Changes to a minibinder against a putative Se/S carrier protein

The target is the putative Se/S carrier protein-like domain-containing protein from Bacillota.

Target sequence: MKNYYCVLTFHNTHYALNTEKILKENHIPIKLMPVPRQVSSSCGIAAEFPCEDREMILKLCTEHHIEIDEIHKIQKQEKGNWFTKLMGTNS

Starting binder, the first baseline: GPDAMLAGTTLEELLQKVDQFDDLIEAMMRALNEFIQATAEERRQASGGELARVQRKFRMFRRIHAAINRMQEDFEGAAARALARIRNQ

Predicted structure:
Amino acid sequence: MKNYYCVLTFHNTHYALNTEKILKENHIPIKLMPVPRQVSSSCGIAAEFPCEDREMILKLCTEHHIEIDEIHKIQKQEKGNWFTKLMGTNS
Amino acid sequence: GPDAMLAGTTLEELLQKVDQFDDLIEAMMRALNEFIQATAEERRQASGGELARVQRKFRMFRRIHAAINRMQEDFEGAAARALARIRNQ
Repeated sequence: MKNYYCVLTFHNTHYALNTEKILKENHIPIKLMPVPRQVSSSCGIAAEFPCEDREMILKLCTEHHIEIDEIHKIQKQEKGNWFTKLMGTNS
Repeated sequence: GPDAMLAGTTLEELLQKVDQFDDLIEAMMRALNEFIQATAEERRQASGGELARVQRKFRMFRRIHAAINRMQEDFEGAAARALARIRNQ
């Protein structure tokens, strides 16, 4: 079981929606989501995808002239982890 | 504000409020994600003028998401300050 996923970011919402449509039409299991807090994005929307599909997604984006922002690998967060880490620091 | 909410709490009370806050955020994010999925489906089937409505929905969602993020940042800061107070007692 993987504890991570990948996100694709976009320059604006129009790019996000258009890219999601094209990639779904090409059978890539992509899902729009709120951009994770650790990722900086002007759009606020990201697309979640299995990290192993990275190269295929980049190829399809090139072939369809889709402009993307960045790709980030995201570690899944467990509930309460932020506070557990805070209690562990001696600050 | 969140500092007032956490003022005078014991460590056990602080832990309880952190847990309650995490539950609230999770519920709000789940609802937001449901809106995103429904709007993405609407976009798939939209043409012409319907795209403008879809864009407006995503702009509102972005505002809501930013507000949730701000709430998280504010609470996390307050929780850190409350923990520091408790450790100094």

Every structure and effect described here is a computed prediction, not a measurement.

Step 1. Will the target be bound less tightly after the binder change E26W? Prediction: Yes, less tightly. E26, in the binder's second helix, has no lasting contact with the target. With tryptophan there, the complex cannot be modelled reliably, so contacts do not explain the loss. The baseline stays.

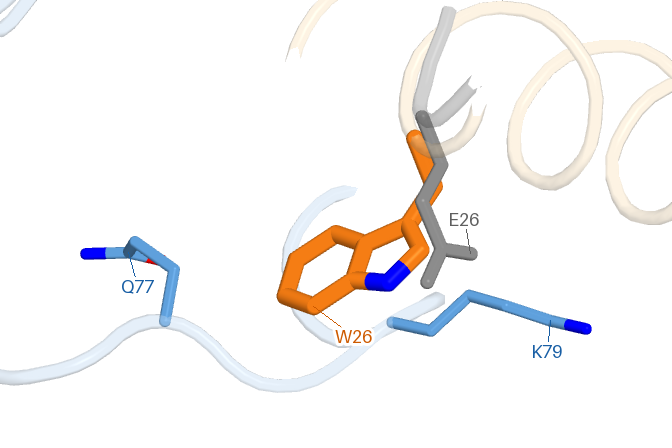
E26W with target Q77 and K79, showing the old side chain in gray, the new one in orange and target residues in blue. Dashes in these pictures mark polar contacts in a single prediction; the text counts only contacts that most of the models share.

Step 2. Can I order Q55F with E76D without worrying about losing binding? Prediction: No, binding likely drops sharply. In the binder's third helix, Q55 grazes target T13, H14 and L17, while E76 forms a salt bridge with target R37 and rests against W82. The variant's placement on the target is uncertain. The shorter aspartate may fall short of its partners, or phenylalanine may crowd its site, but neither change is tested alone. Both are dropped.

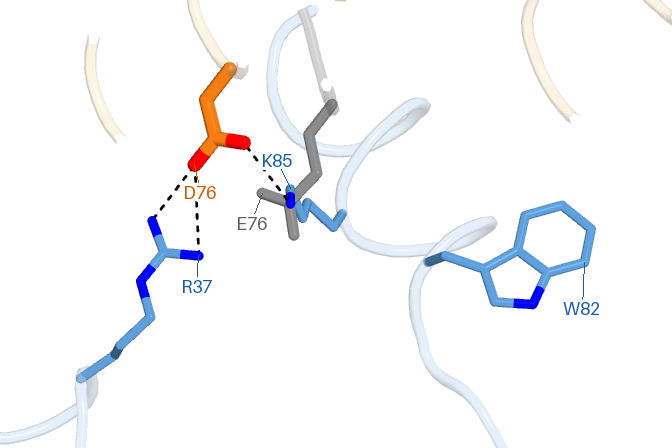
E76D with target R37, W82 and K85.

Step 3. Does E73D raise, lower or preserve binding to the target? Prediction: It raises it. E73, in the binder's third helix, only brushes target R37, whereas D73 forms a salt bridge with it. The charge is the same, so the shorter side chain probably places its carboxylate better. Binder R87 also gains contact with target N90. E73D enters the baseline.

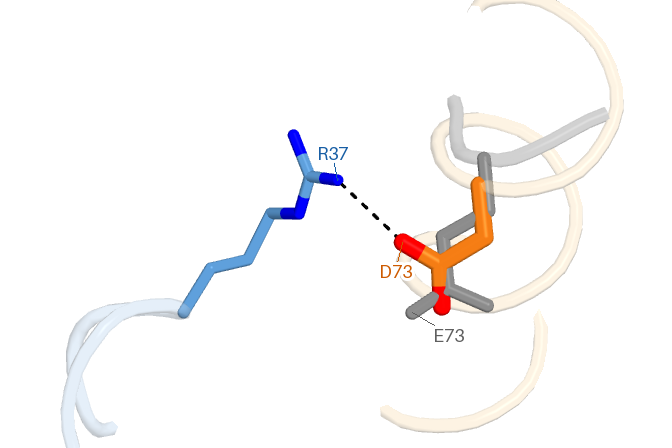
E73D with target R37.

Step 4. If I36V and E76M went into the binder, would the complex be more or less stable? Prediction: Much less stable. I36, in the binder's second helix, lies against target L32, M33, P34 and I45, and the smaller valine reaches only L32 of that hydrophobic patch. Binder M76 still touches target W82 but, being uncharged, loses the salt bridge to R37. Either loss could matter, and a new backbone hydrogen bond between binder N69 and target R37 apparently cannot compensate. Neither change is kept.

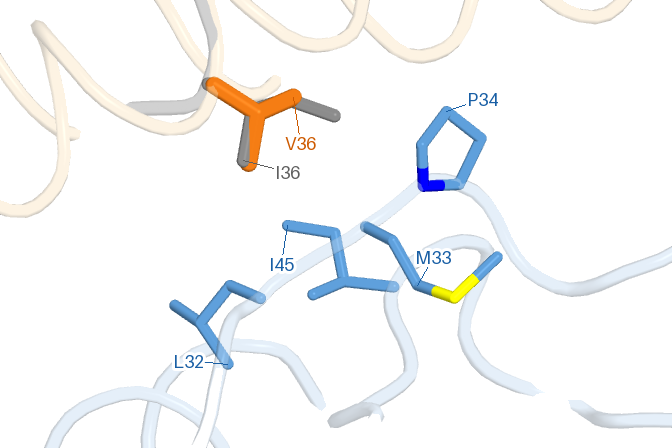
I36V with target L32, M33, P34 and I45.

Step 5. Will the target be bound less tightly after R43Y? Prediction: No, much more tightly. R43, in the binder's second helix, leans on target L17. Tyrosine keeps that contact and adds packing and a hydrogen bond with target N18. Binder L15, R44 and L51 also gain contacts with target M87, K21 and H14, respectively. A rigid ring with a polar tip may fit this target helix better than a flexible, charged chain. R43Y joins E73D in the baseline.

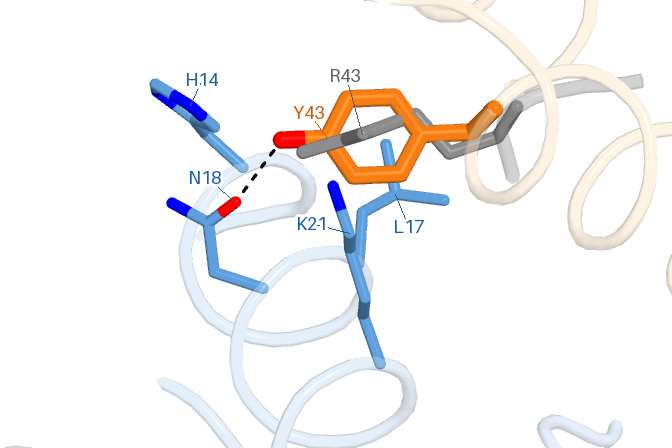
R43Y with target H14, L17, N18 and K21.

Step 6. Can I order L32I with R44E without worrying about losing binding? Prediction: No, binding likely falls a long way. Both sit in the binder's second helix. Binder L32 rests on target P34, which isoleucine, branching closer to the backbone, hardly reaches. Binder R44 pairs with target E20 and touches K21 and the like-charged K24. Glutamate reverses this, pairing with K24 but lying near the negative E20. Binder Y43 also loses target N18, and binder L51 loses target H14. Poorer packing and charge repulsion may both contribute. The baseline stays.

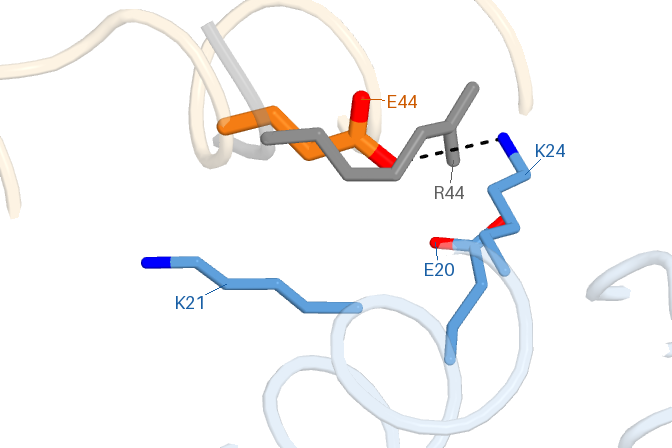
R44E with target E20, K21 and K24.

Step 7. Do I36L and A66R together raise, lower or preserve binding? Prediction: They raise it. In this baseline, binder I36 touches target L32 and P34, and leucine extends the contact to M33 and I45. Position 66, in the binder's third helix, makes no lasting contact as either alanine or arginine. Binder Q55 gains a hydrogen bond to target T13, and binder F61 settles against target P34 and G44, although binder Y43 and R44 lose target N18 and K21, respectively. A better fit of leucine to the hydrophobic patch is plausible, but its effect cannot be separated from that of A66R. Both enter the baseline.

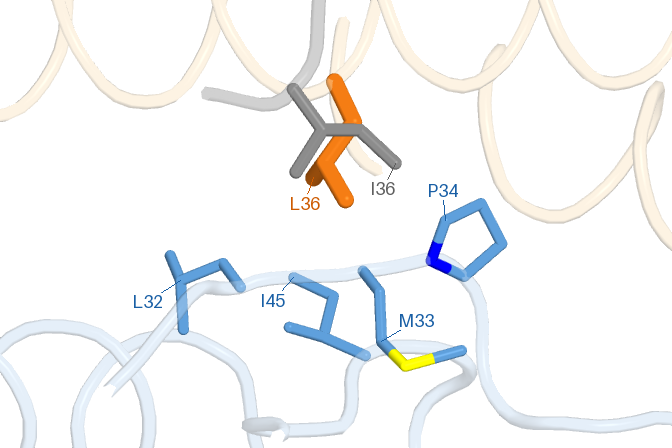
I36L with target L32, M33, P34 and I45.

Step 8. If L36S went into the binder, would the complex be more or less stable? Prediction: Far less stable. Leucine covers target L32, M33, P34 and I45, whereas the small, polar serine loses P34 and only skims the others. This probably leaves the hydrophobic patch poorly covered, despite new contacts from binder F58 to target L17 and from binder F61 to target I45. The baseline keeps L36.

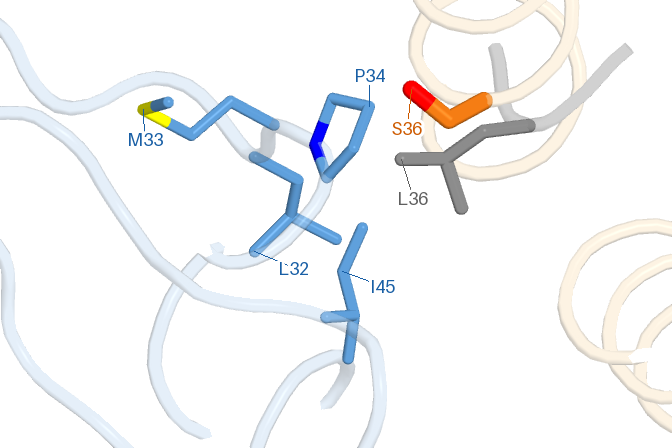
L36S with target L32, M33, P34 and I45.

Step 9. Will the target be bound less tightly after G48P? Prediction: No, about equally tightly. Position 48 lies in a binder loop, where neither residue makes lasting contact with the target, and the stiffer proline seems tolerated. Elsewhere, binder F61 gains target I45 and binder H65 gains target C43 and G44, while binder Q55 loses its hydrogen bond to target T13. The baseline stays.

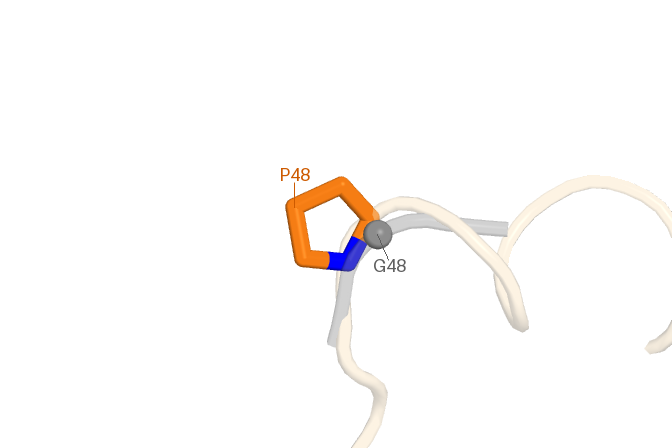
G48P, with no target residue near enough to be drawn.

Step 10. Can I order D19S without worrying about losing binding? Prediction: Yes, binding should hold about steady. D19, in the binder's second helix, forms a salt bridge with target K79, which serine scarcely touches. That bridge appears dispensable, perhaps because binder D23 also pairs with this lysine in the baseline. The change is not carried forward.

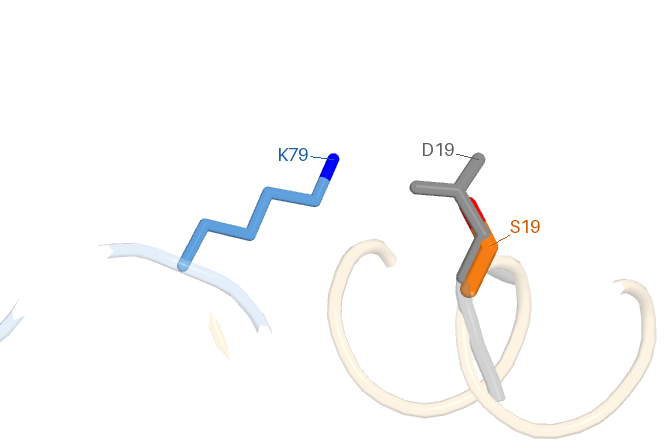
D19S with target K79.

Step 11. Does N69K raise, lower or preserve binding to the target? Prediction: It roughly preserves it. N69, in the binder's third helix, lies against target R37. The longer lysine instead hydrogen-bonds to the backbone of target S42 and touches C43. Packing increases elsewhere, but hydrogen bonds to target T13 and T89 disappear, so gains and losses may cancel. The baseline keeps N69.

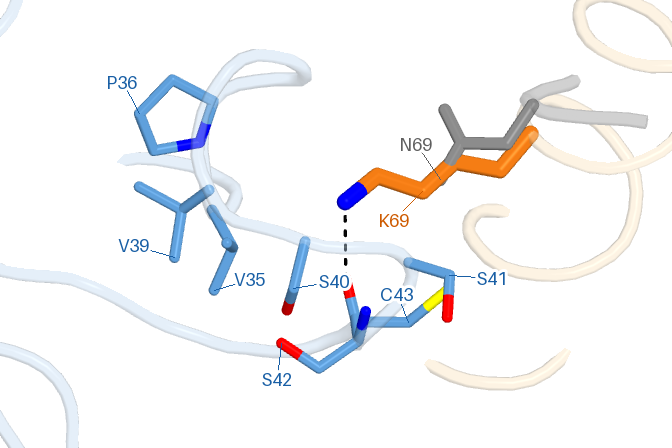
N69K with target V35, P36, V39, S40, S41, S42 and C43.

Step 12. If L15S went into the binder, would the complex be more or less stable? Prediction: About equally stable. L15, in the binder's second helix, rests on target F83, which serine only grazes. Binder D19, D22 and A79 also lose contacts with target K79, G80 and F83, respectively. The contacts do not explain why this costs so little, though binder L14 and V18 may cover that phenylalanine well enough. The baseline stays.

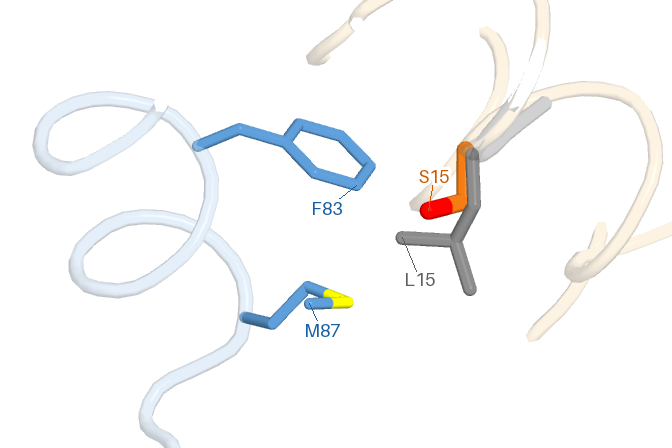
L15S with target F83 and M87.

Step 13. Will the target be bound less tightly after D19A? Prediction: No, about as tightly as before. Alanine gives up the salt bridge to target K79 and makes no lasting contact, while binder E26 takes up a bridge to that lysine. As with D19S, other acidic residues on the helix may be sufficient. The change is not kept.

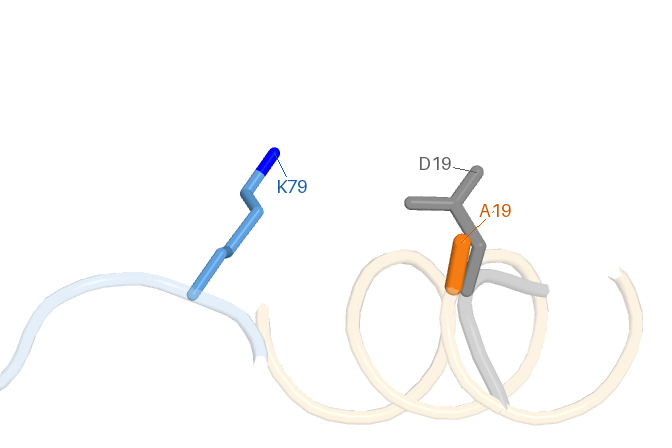
D19A with target K79.

Step 14. Can I order F61V without worrying about losing binding? Prediction: No, binding likely drops. F61, in the binder's third helix, lies over target P34 and G44. Valine loses both and just brushes target I45, suggesting that it is too short to fill the space left by the ring. Hydrogen bonds from binder Q55 and R87 to target T13 and T89 also go. The baseline keeps F61.

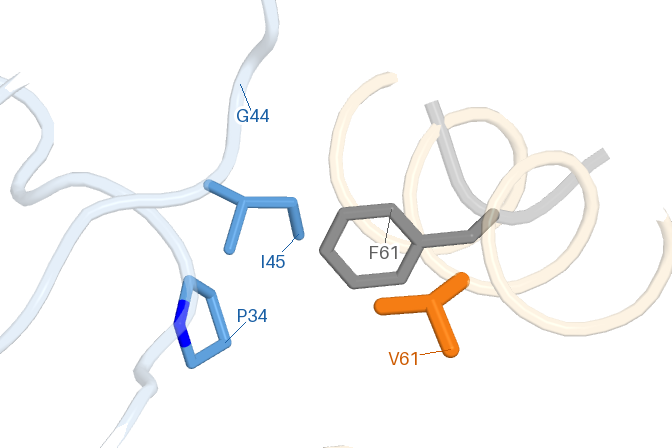
F61V with target P34, G44 and I45.

Step 15. Do F58D and F61W together raise, lower or preserve binding? Prediction: They lower it. F58, in the binder's third helix, sits against target T13 and I45. Aspartate still touches T13 and hydrogen-bonds to it, but loses I45. Binder W61 keeps target P34 and G44 and adds I45. Binder Y43 gains contact with target T13 but loses its hydrogen bond to H14. Replacing a ring with a charge beside a hydrophobic patch may be the cost, although the bulkier tryptophan could also contribute. Both changes are dropped.

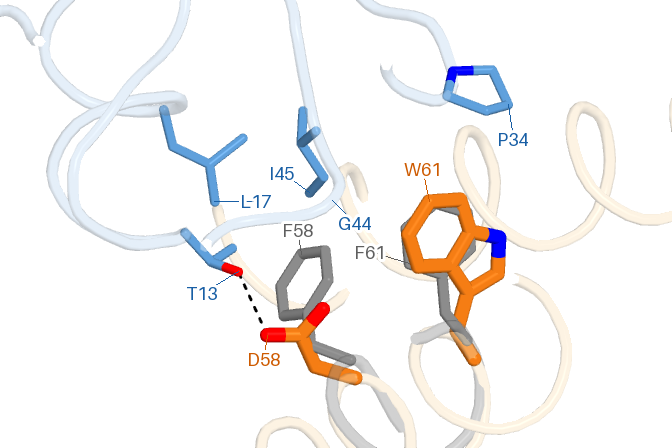
F58D and F61W with target T13, L17, P34, G44 and I45.

Step 16. If D19E went into the binder, would the complex be more or less stable? Prediction: About equally stable. Despite keeping the negative charge, glutamate loses the salt bridge to target K79, and binder E26 again pairs with that lysine. Together with serine and alanine, this suggests that a bridge from position 19 adds little. The baseline stays.

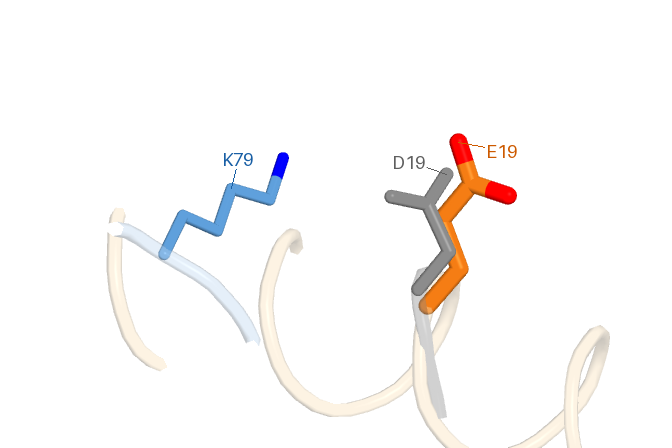
D19E with target K79.

The best design overall is the baseline from step 7. It carries I36L, R43Y, A66R and E73D, and is predicted to bind far better than the starting binder, with a confidently modelled interface.

Final binder: GPDAMLAGTTLEELLQKVDQFDDLIEAMMRALNEFLQATAEEYRQASGGELARVQRKFRMFRRIHRAINRMQDDFEGAAARALARIRNQ

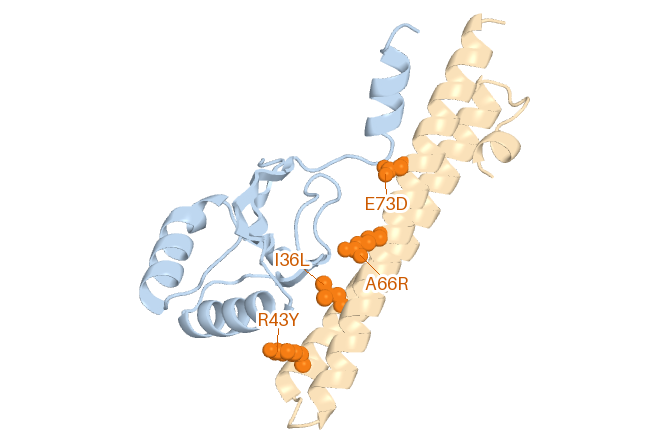
The whole final complex, with the target in pale blue, the binder in pale orange and the side chains that differ from the start as orange spheres.

What does this target want from a binder? The predictions favor good hydrophobic cover of target L32, M33, P34 and I45. The best design supplies it with leucine at binder positions 32 and 36 and phenylalanine at 58 and 61. They also favor tyrosine over arginine at binder position 43, against the target helix bearing H14 and L17, and aspartate over glutamate at 73, paired with target R37. Binder E76 shares that arginine, while hydrophobic binder residues such as V18, F75, A79 and L83 cover target W82, F83, L86 and M87.

The predictions disfavor serine at binder position 36, valine at 61 and tryptophan at 26. They also disfavor Q55F with E76D, I36V with E76M, L32I with R44E, and F58D with F61W, without showing which member of each pair is responsible. Binder positions 15, 19, 48 and 69 tolerate the changes tried with little effect on predicted binding, so even a visible salt bridge or hydrophobic contact can be dispensable.